Student: The target is a TriTu family immunity protein from Streptomyces.

Target sequence: MTIFEGDHQPPNLPDALTTWFAKNDEVLRTRGITAELRHSPEDGRLKNSAWLTMEAGNRVAQITVWNSGEAELDFVDLGSGDNRPEHRDLKTEQELHALVGSILDWIVLGTNG

Starting binder: ISPERRALFLFYVHQRYYEELKREKPGLSPGELIELAMKKLVEKFNPTPEEVKRVRKLVKAAQ

Folding the sequences together gives this model.
Amino acid sequence: MTIFEGDHQPPNLPDALTTWFAKNDEVLRTRGITAELRHSPEDGRLKNSAWLTMEAGNRVAQITVWNSGEAELDFVDLGSGDNRPEHRDLKTEQELHALVGSILDWIVLGTNG
Amino acid sequence: ISPERRALFLFYVHQRYYEELKREKPGLSPGELIELAMKKLVEKFNPTPEEVKRVRKLVKAAQ
Repeated sequence: MTIFEGDHQPPNLPDALTTWFAKNDEVLRTRGITAELRHSPEDGRLKNSAWLTMEAGNRVAQITVWNSGEAELDFVDLGSGDNRPEHRDLKTEQELHALVGSILDWIVLGTNG
Repeated sequence: ISPERRALFLFYVHQRYYEELKREKPGLSPGELIELAMKKLVEKFNPTPEEVKRVRKLVKAAQ
């Protein structure tokens, strides 16, 4: 039996990212941002993940989160081929939301040419 | 994201992995490096078989 203890459970970043995307996908579309969410296979792995790919113009970014609290970011410019990885350790859902927001800001700045 | 744009994203990441692996393992052939970089790509991004096929096409064209 699973006991619900919302205040004491560590954030499940894949679930948090999924929830965020479900609430925000229409806003992203209105802003001209194409986004797609995927999940790791449910095959008994200890470290489940989800990843959100976001793009507009030449800028594409992916954030990958694991239920361990780790996040990895890949920023790619499709025109030049420049790409850079970043790594984060996220302790709260609020940190995840802020990080996604900053990624979206980067994507939007690139659309102004 | 269109399949073509996603494949290009993955291709650029694969190129970075290839160059990193080349520096780390200079004795490996280009073919071996391509496959190790592909393995790393698959482990991180869990691409579909079709996405992998598209990336491989781009890799071949870049040679």

All structures and effects of edits discussed here are computed predictions, not measurements.

The first round is Arg5→Gln/Arg16→Gln, in the binder's first helix. Arg5 forms a salt bridge with target Glu55 and contacts Gly57 and Leu78, while Arg16 pairs with target Asp74 and contacts Asn83 and Pro85. What is the impact on binding strength?

Tutor: Predicted binding strength falls sharply, and no reliable pose emerges. Glutamine is uncharged, so losing the salt bridges is a plausible cause. The starting design remains the baseline.

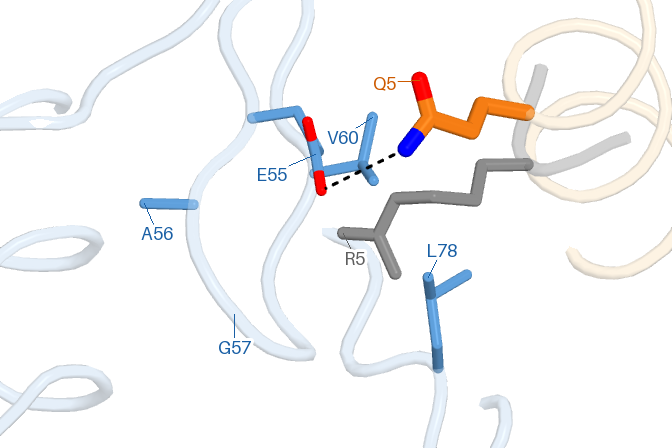
Arg5→Gln near target Glu55, Gly57 and Leu78, with the old side chain gray, the new one orange and target residues blue. The close-ups each come from a single predicted structure, whose polar contacts are dashed; the discussion ignores those that don't recur across predictions.

Student: Binder Ile1 rests against target Glu55 and Val60, and binder Gln15 has no steady contact. Is Ile1→Met/Gln15→Arg favourable or unfavourable?

Tutor: Favourable, by prediction, so this becomes the baseline. Met1 keeps that packing and adds a hydrogen bond from its backbone to Glu55. Arg15 bonds to the backbone of target Gly81, though binder Phe9 leaves target Asp74. Either new bond could explain the gain.

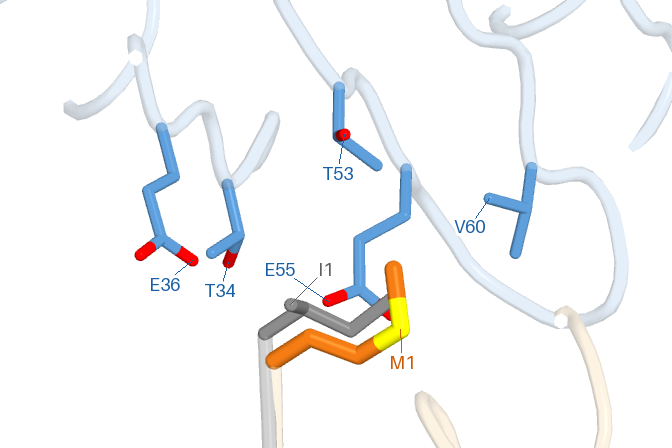
Ile1→Met near target Thr53, Glu55 and Val60.

Student: Binder Tyr12 lies against target Val76, Leu78 and Gly81, its backbone bonding to Asn83. Lys44, in the binder's second helix, pairs with target Glu72 and Asp74. Would Tyr12→Gln/Lys44→Asn help or hurt?

Tutor: It is predicted to hurt badly, leaving the binder's placement uncertain. Removing both a ring from a nonpolar patch and a positive charge from an acidic one probably costs too much.

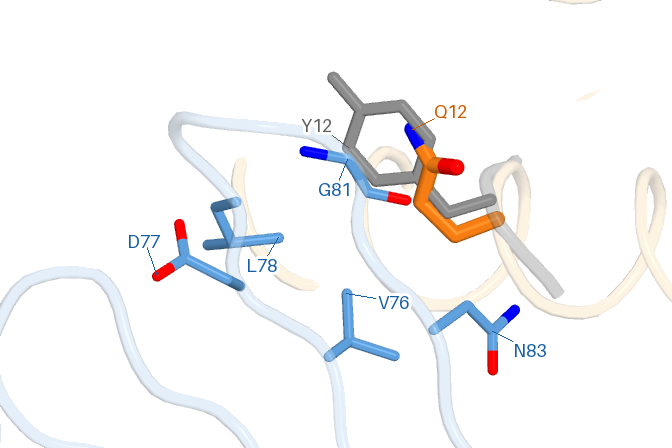
Tyr12→Gln near target Val76, Leu78 and Gly81.

Student: At those same positions, does Tyr12→Asn/Lys44→Ala make a weaker or stronger partner?

Tutor: Much weaker, the prediction suggests. Asn12 still touches target Val76 and Gly81 but loses Leu78 and the Asn83 bond. Ala44 only grazes the target, without salt bridges, and binder Met1 loses its backbone bond. Both replacements seem too short to do the original jobs.

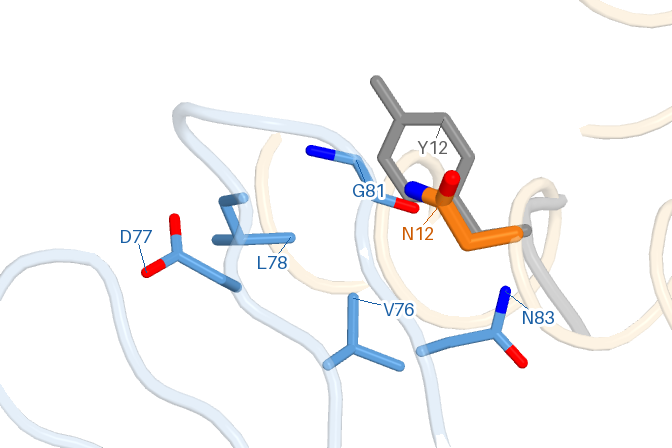
Tyr12→Asn near target Val76, Leu78 and Asn83.

Student: Binder Arg6 sits near the like charge of target Arg38, and binder Arg15 bonds to target Gly81. What does Arg6→Asp/Arg15→Tyr mean for engagement?

Tutor: Far weaker engagement is expected, with no dependable pose. Aspartate should complement Arg38, so that pairing doesn't explain it. Losing the Gly81 bond, or two positive charges against a largely acidic site, might.

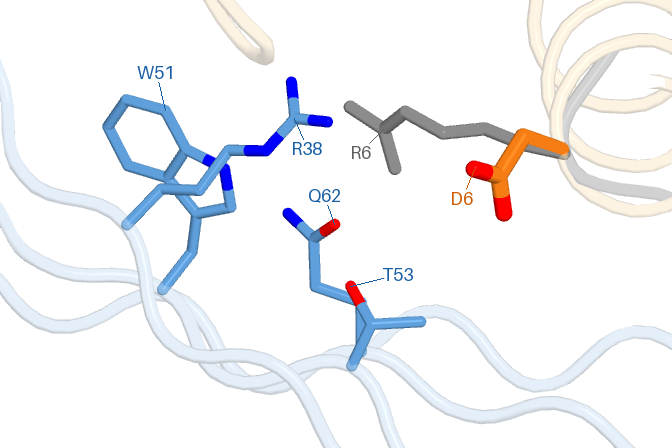
Arg6→Asp, laid onto the earlier design's pose, near target Arg38 and Trp51.

Student: Arg6→Asp/Arg16→Val repeats the edit near target Arg38 and replaces the arginine contacting target Asp74, Asn83 and Pro85. Is binding unchanged?

Tutor: No, predicted binding drops steeply, and the complex is poorly defined. Valine lacks arginine's reach and hydrogen-bonding groups, but Asp6, shared with the previous round, could also be responsible.

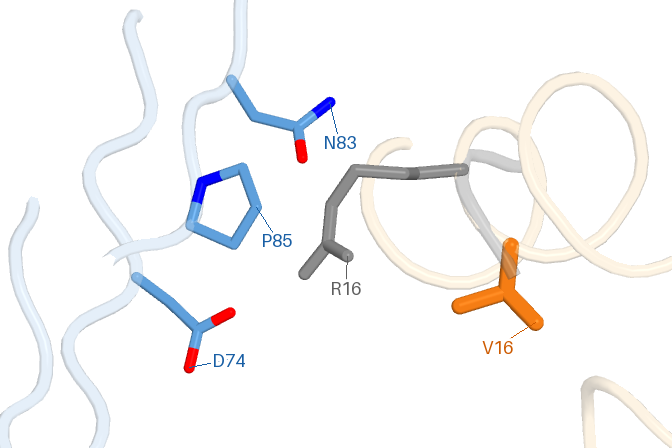
Arg16→Val, laid onto the earlier design's pose, near target Asp74, Asn83 and Pro85.

Student: Binder Lys44 pairs with target Glu72 and Asp74, and its neighbour Phe45 leans on target Gln62. How does Lys44→Glu/Phe45→Leu affect binding strength?

Tutor: Computed binding strength decreases. Glu44 sits near Glu72, where repulsion is likely, and Leu45 only brushes target Trp51, Gln62 and Thr64. Binder Phe9 gains contact with target Gln62 and Asp74, apparently too little to compensate.

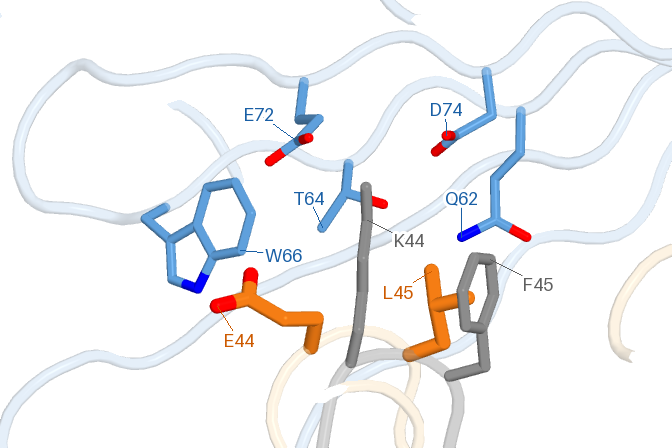
Lys44→Glu/Phe45→Leu near target Gln62, Glu72 and Asp74.

Student: Binder Arg5 pairs with target Glu55, and binder Arg15 reaches target Gly81. Is Arg5→Glu/Arg15→Lys favourable or unfavourable?

Tutor: Strongly unfavourable in the prediction, with no trustworthy arrangement. Lysine preserves the charge at position 15, so the likelier culprit is an acid facing Glu55, though the edits aren't separated.

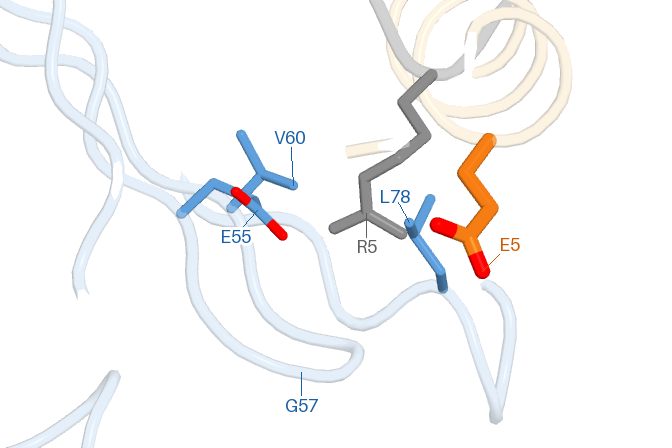
Arg5→Glu near target Glu55, Gly57 and Leu78.

Student: Arg5→Val/Phe9→Ile replaces that same partner of Glu55 and a ring resting on target Val60 and Val76. Would it help or hurt?

Tutor: It is expected to hurt greatly, and no pose is convincing. Valine cannot form a salt bridge, and isoleucine may cover the target's valines less well than a flat ring. Both are also beta-branched, which tends to suit helices less.

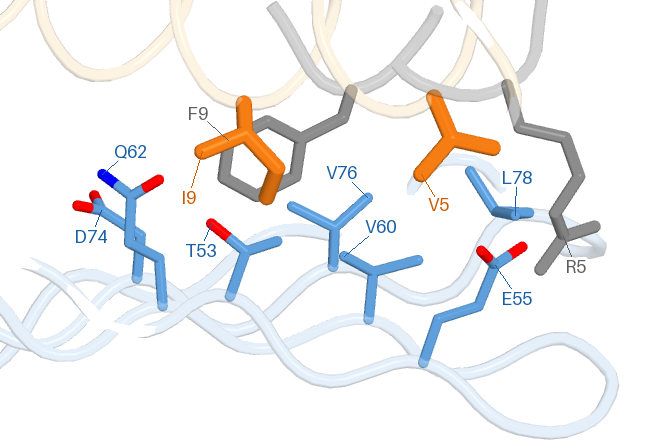
Arg5→Val/Phe9→Ile near target Glu55, Val60 and Val76.

Student: With binder Phe9 on those valines and binder Arg16 by target Asp74 and Asn83, is Phe9→Tyr/Arg16→Glu a weaker or stronger partner?

Tutor: Far weaker, as modelled, without a settled pose. Glu16 may repel Asp74, and tyrosine's hydroxyl may be costly to bury against nonpolar side chains.

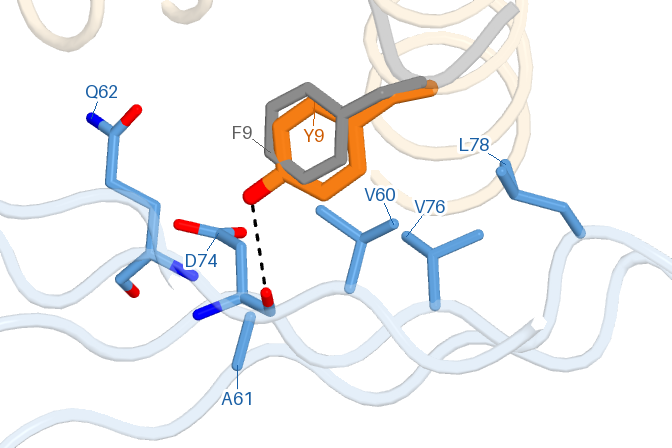
Phe9→Tyr near target Val60, Gln62 and Val76.

Student: Binder Arg5 and Tyr12 both touch target Leu78, besides Glu55 and Val76 respectively. What follows for engagement from Arg5→Leu/Tyr12→Arg?

Tutor: Probably much weaker engagement, and the prediction cannot place the binder reliably. Net charge is preserved, which suggests that location matters: the edits remove a charge beside an acid and add one at a nonpolar patch.

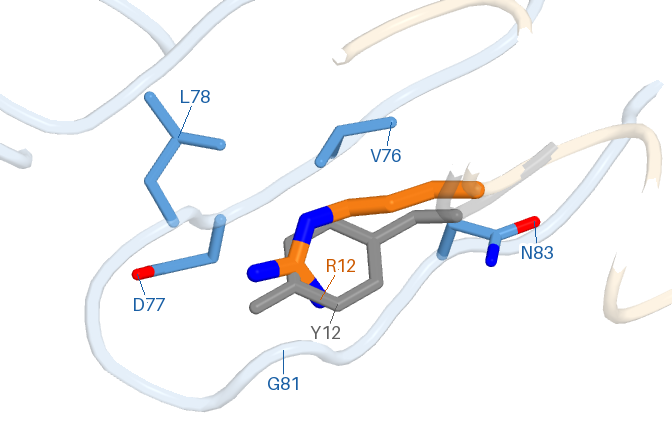
Tyr12→Arg near target Val76, Leu78 and Gly81.

Student: Asn46, in a binder loop, touches target Trp51. Glu51, in the binder's third helix, forms a salt bridge with target Arg38. Does Asn46→His/Glu51→Asp leave binding unchanged?

Tutor: No, predicted binding goes up, and both edits join the baseline. His46 lies against target Pro41 and Trp51, and its backbone bonds to Arg38. Binder Asp51 has no steady contact, and binder Arg6 no longer sits close to Arg38. Ring packing and reduced repulsion may outweigh the lost salt bridge.

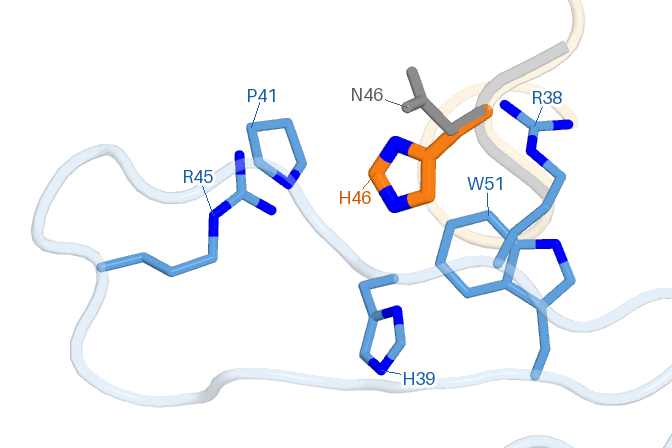
Asn46→His near target Arg38, Pro41 and Trp51.

Student: Binder Tyr17 has no steady contact, and binder Phe45 touches target Gln62. What is the impact of Tyr17→Lys/Phe45→Asn?

Tutor: Modelled binding strength increases, making this the baseline. Asn45 hydrogen-bonds to Gln62, binder Phe9 gains target Gln62 and Asp74, and binder Val13 also meets Asp74. Binder Arg16 loses its salt bridge and a hydrogen bond to target Asn83, though it bonds to that residue's backbone. A polar partner may suit Gln62, while Lys17 could contribute through longer-range attraction.

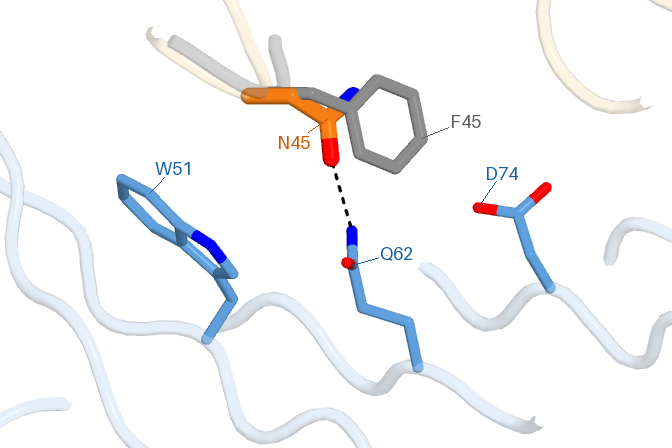
Phe45→Asn near target Trp51, Gln62 and Asp74.

Student: Binder His46 now rests on target Ser40, Pro41 and Trp51, while Gly31, in the binder's second helix, has no steady contact. Is Gly31→Glu/His46→Gln favourable or unfavourable?

Tutor: Unfavourable, by prediction. Gln46 keeps Pro41 and Trp51 but loses Ser40, and binder Phe9 leaves target Asp74. The backbones of binder Asn45 and Gln46 gain bonds to target Arg38, so the contacts give no clear explanation. Losing the ring may matter, as may the charge of Glu31, despite its lack of steady contact.

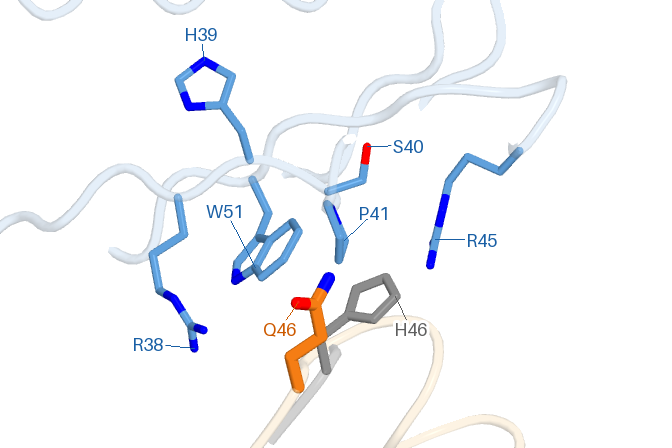
His46→Gln near target Arg38, Ser40, Pro41 and Trp51.

Student: Glu43→Lys/His46→Asp changes that histidine and a second-helix residue without steady contact. Would it help or hurt?

Tutor: Hurt, and heavily, according to the prediction. Asp46 touches target Pro41 and Trp51 but not Ser40, and Lys43 merely skims target Arg45 and Trp66. Binder Tyr12 and Arg16 lose their bonds to target Asn83, and binder Phe9 loses target Asp74, suggesting a disturbance that spreads across the interface.

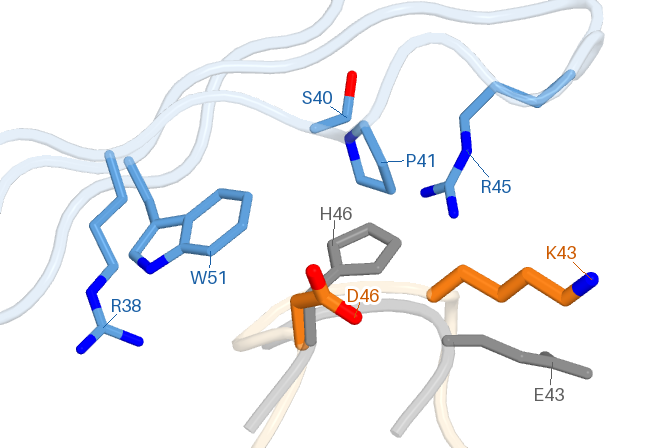
Glu43→Lys/His46→Asp near target Pro41, Arg45 and Trp51.

Student: Tyr12→Leu/His46→Val replaces the ring on target Val76, Leu78 and Gly81 and the ring on target Ser40, Pro41 and Trp51. Is it a weaker or stronger partner?

Tutor: Much weaker, it appears from the prediction. Leu12 keeps tyrosine's contacts except Leu78, Val46 hardly reaches Trp51, and binder Arg16 loses its bond to target Asn83. Being nonpolar seems insufficient without the rings' size and shape.

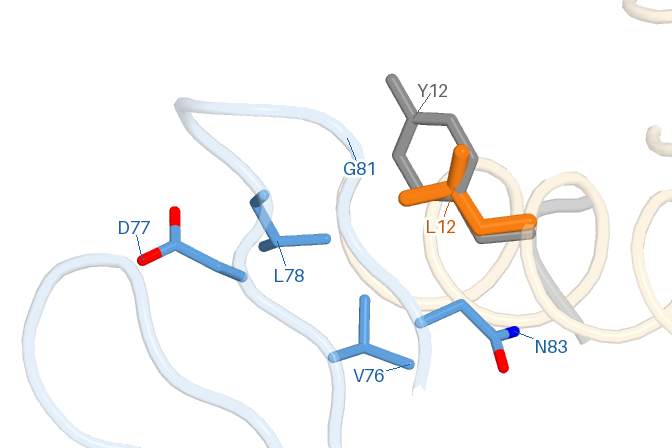
Tyr12→Leu near target Val76, Leu78 and Gly81.

Student: Binder Val13 touches target Asp74. Binder Lys44 pairs with target Glu72 and Asp74 and lies along Thr64 and Trp66. What does Val13→Arg/Lys44→Val do to engagement?

Tutor: Far weaker engagement is predicted. Arg13 gains a salt bridge with Asp74, a bond to target Asn83 and packing against target Val76 and Pro85. Val44 touches Glu72 and bonds through its backbone to Thr64, but lysine's salt bridges and Trp66 contact vanish, as do hydrogen bonds from binder Tyr12 and Arg15. The new arginine apparently cannot repay those losses, and may cause some.

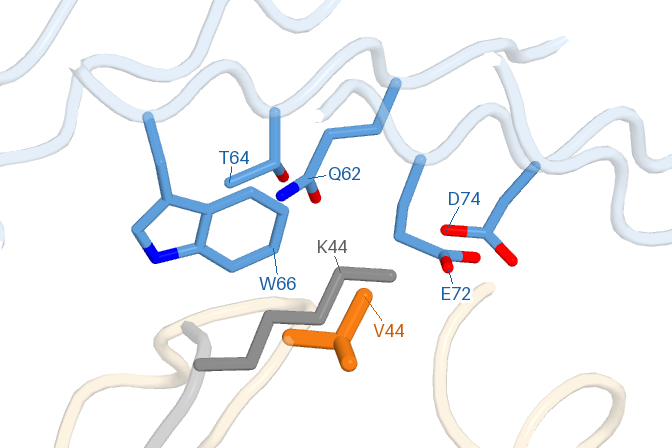
Lys44→Val near target Thr64, Trp66, Glu72 and Asp74.

Student: Which design is best overall?

Tutor: The baseline carrying Ile1→Met/Gln15→Arg/Tyr17→Lys/Phe45→Asn/Asn46→His/Glu51→Asp. It is predicted to be far better than the start, with a confidently modelled interface.

Final sequence: MSPERRALFLFYVHRRKYEELKREKPGLSPGELIELAMKKLVEKNHPTPEDVKRVRKLVKAAQ

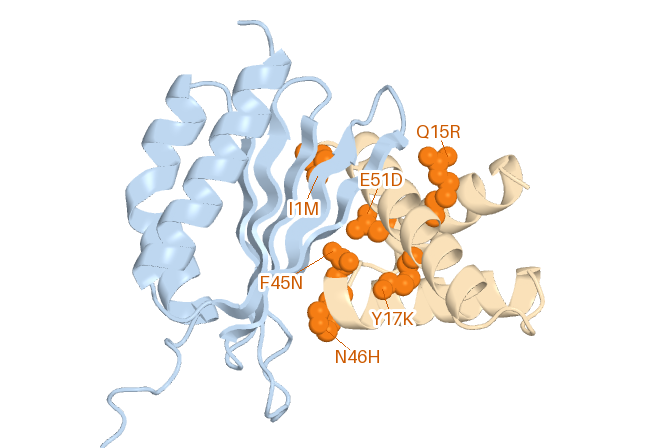
The whole final complex, with the target pale blue, the binder pale orange and side chains that differ from the start as orange spheres.

Student: What does this target want from a binder?

Tutor: The edits all come in pairs, so individual roles are inferred. The predictions favour long, positive side chains facing the acids on the target's strands: binder Arg5 at Glu55, and binder Lys44 at Glu72 and Asp74. They also favour aromatic binder residues, Phe9 and Tyr12, over the patch formed by target Val60, Val76 and Leu78.

Around that core, they favour a flexible Met1 by target Val60, Arg15 and Arg16 reaching the target backbone at Gly81 and Asn83, a small polar Asn45 at target Gln62, and the His46 ring against target Pro41 and Trp51.

They argue against acids at binder positions 5, 6, 16, 44 and 46, against shortening Arg5, Arg16 or Lys44, and against giving up the rings at 9, 12 and 46. An added salt bridge or hydrogen bond is not expected to be enough if it comes at the expense of these anchors.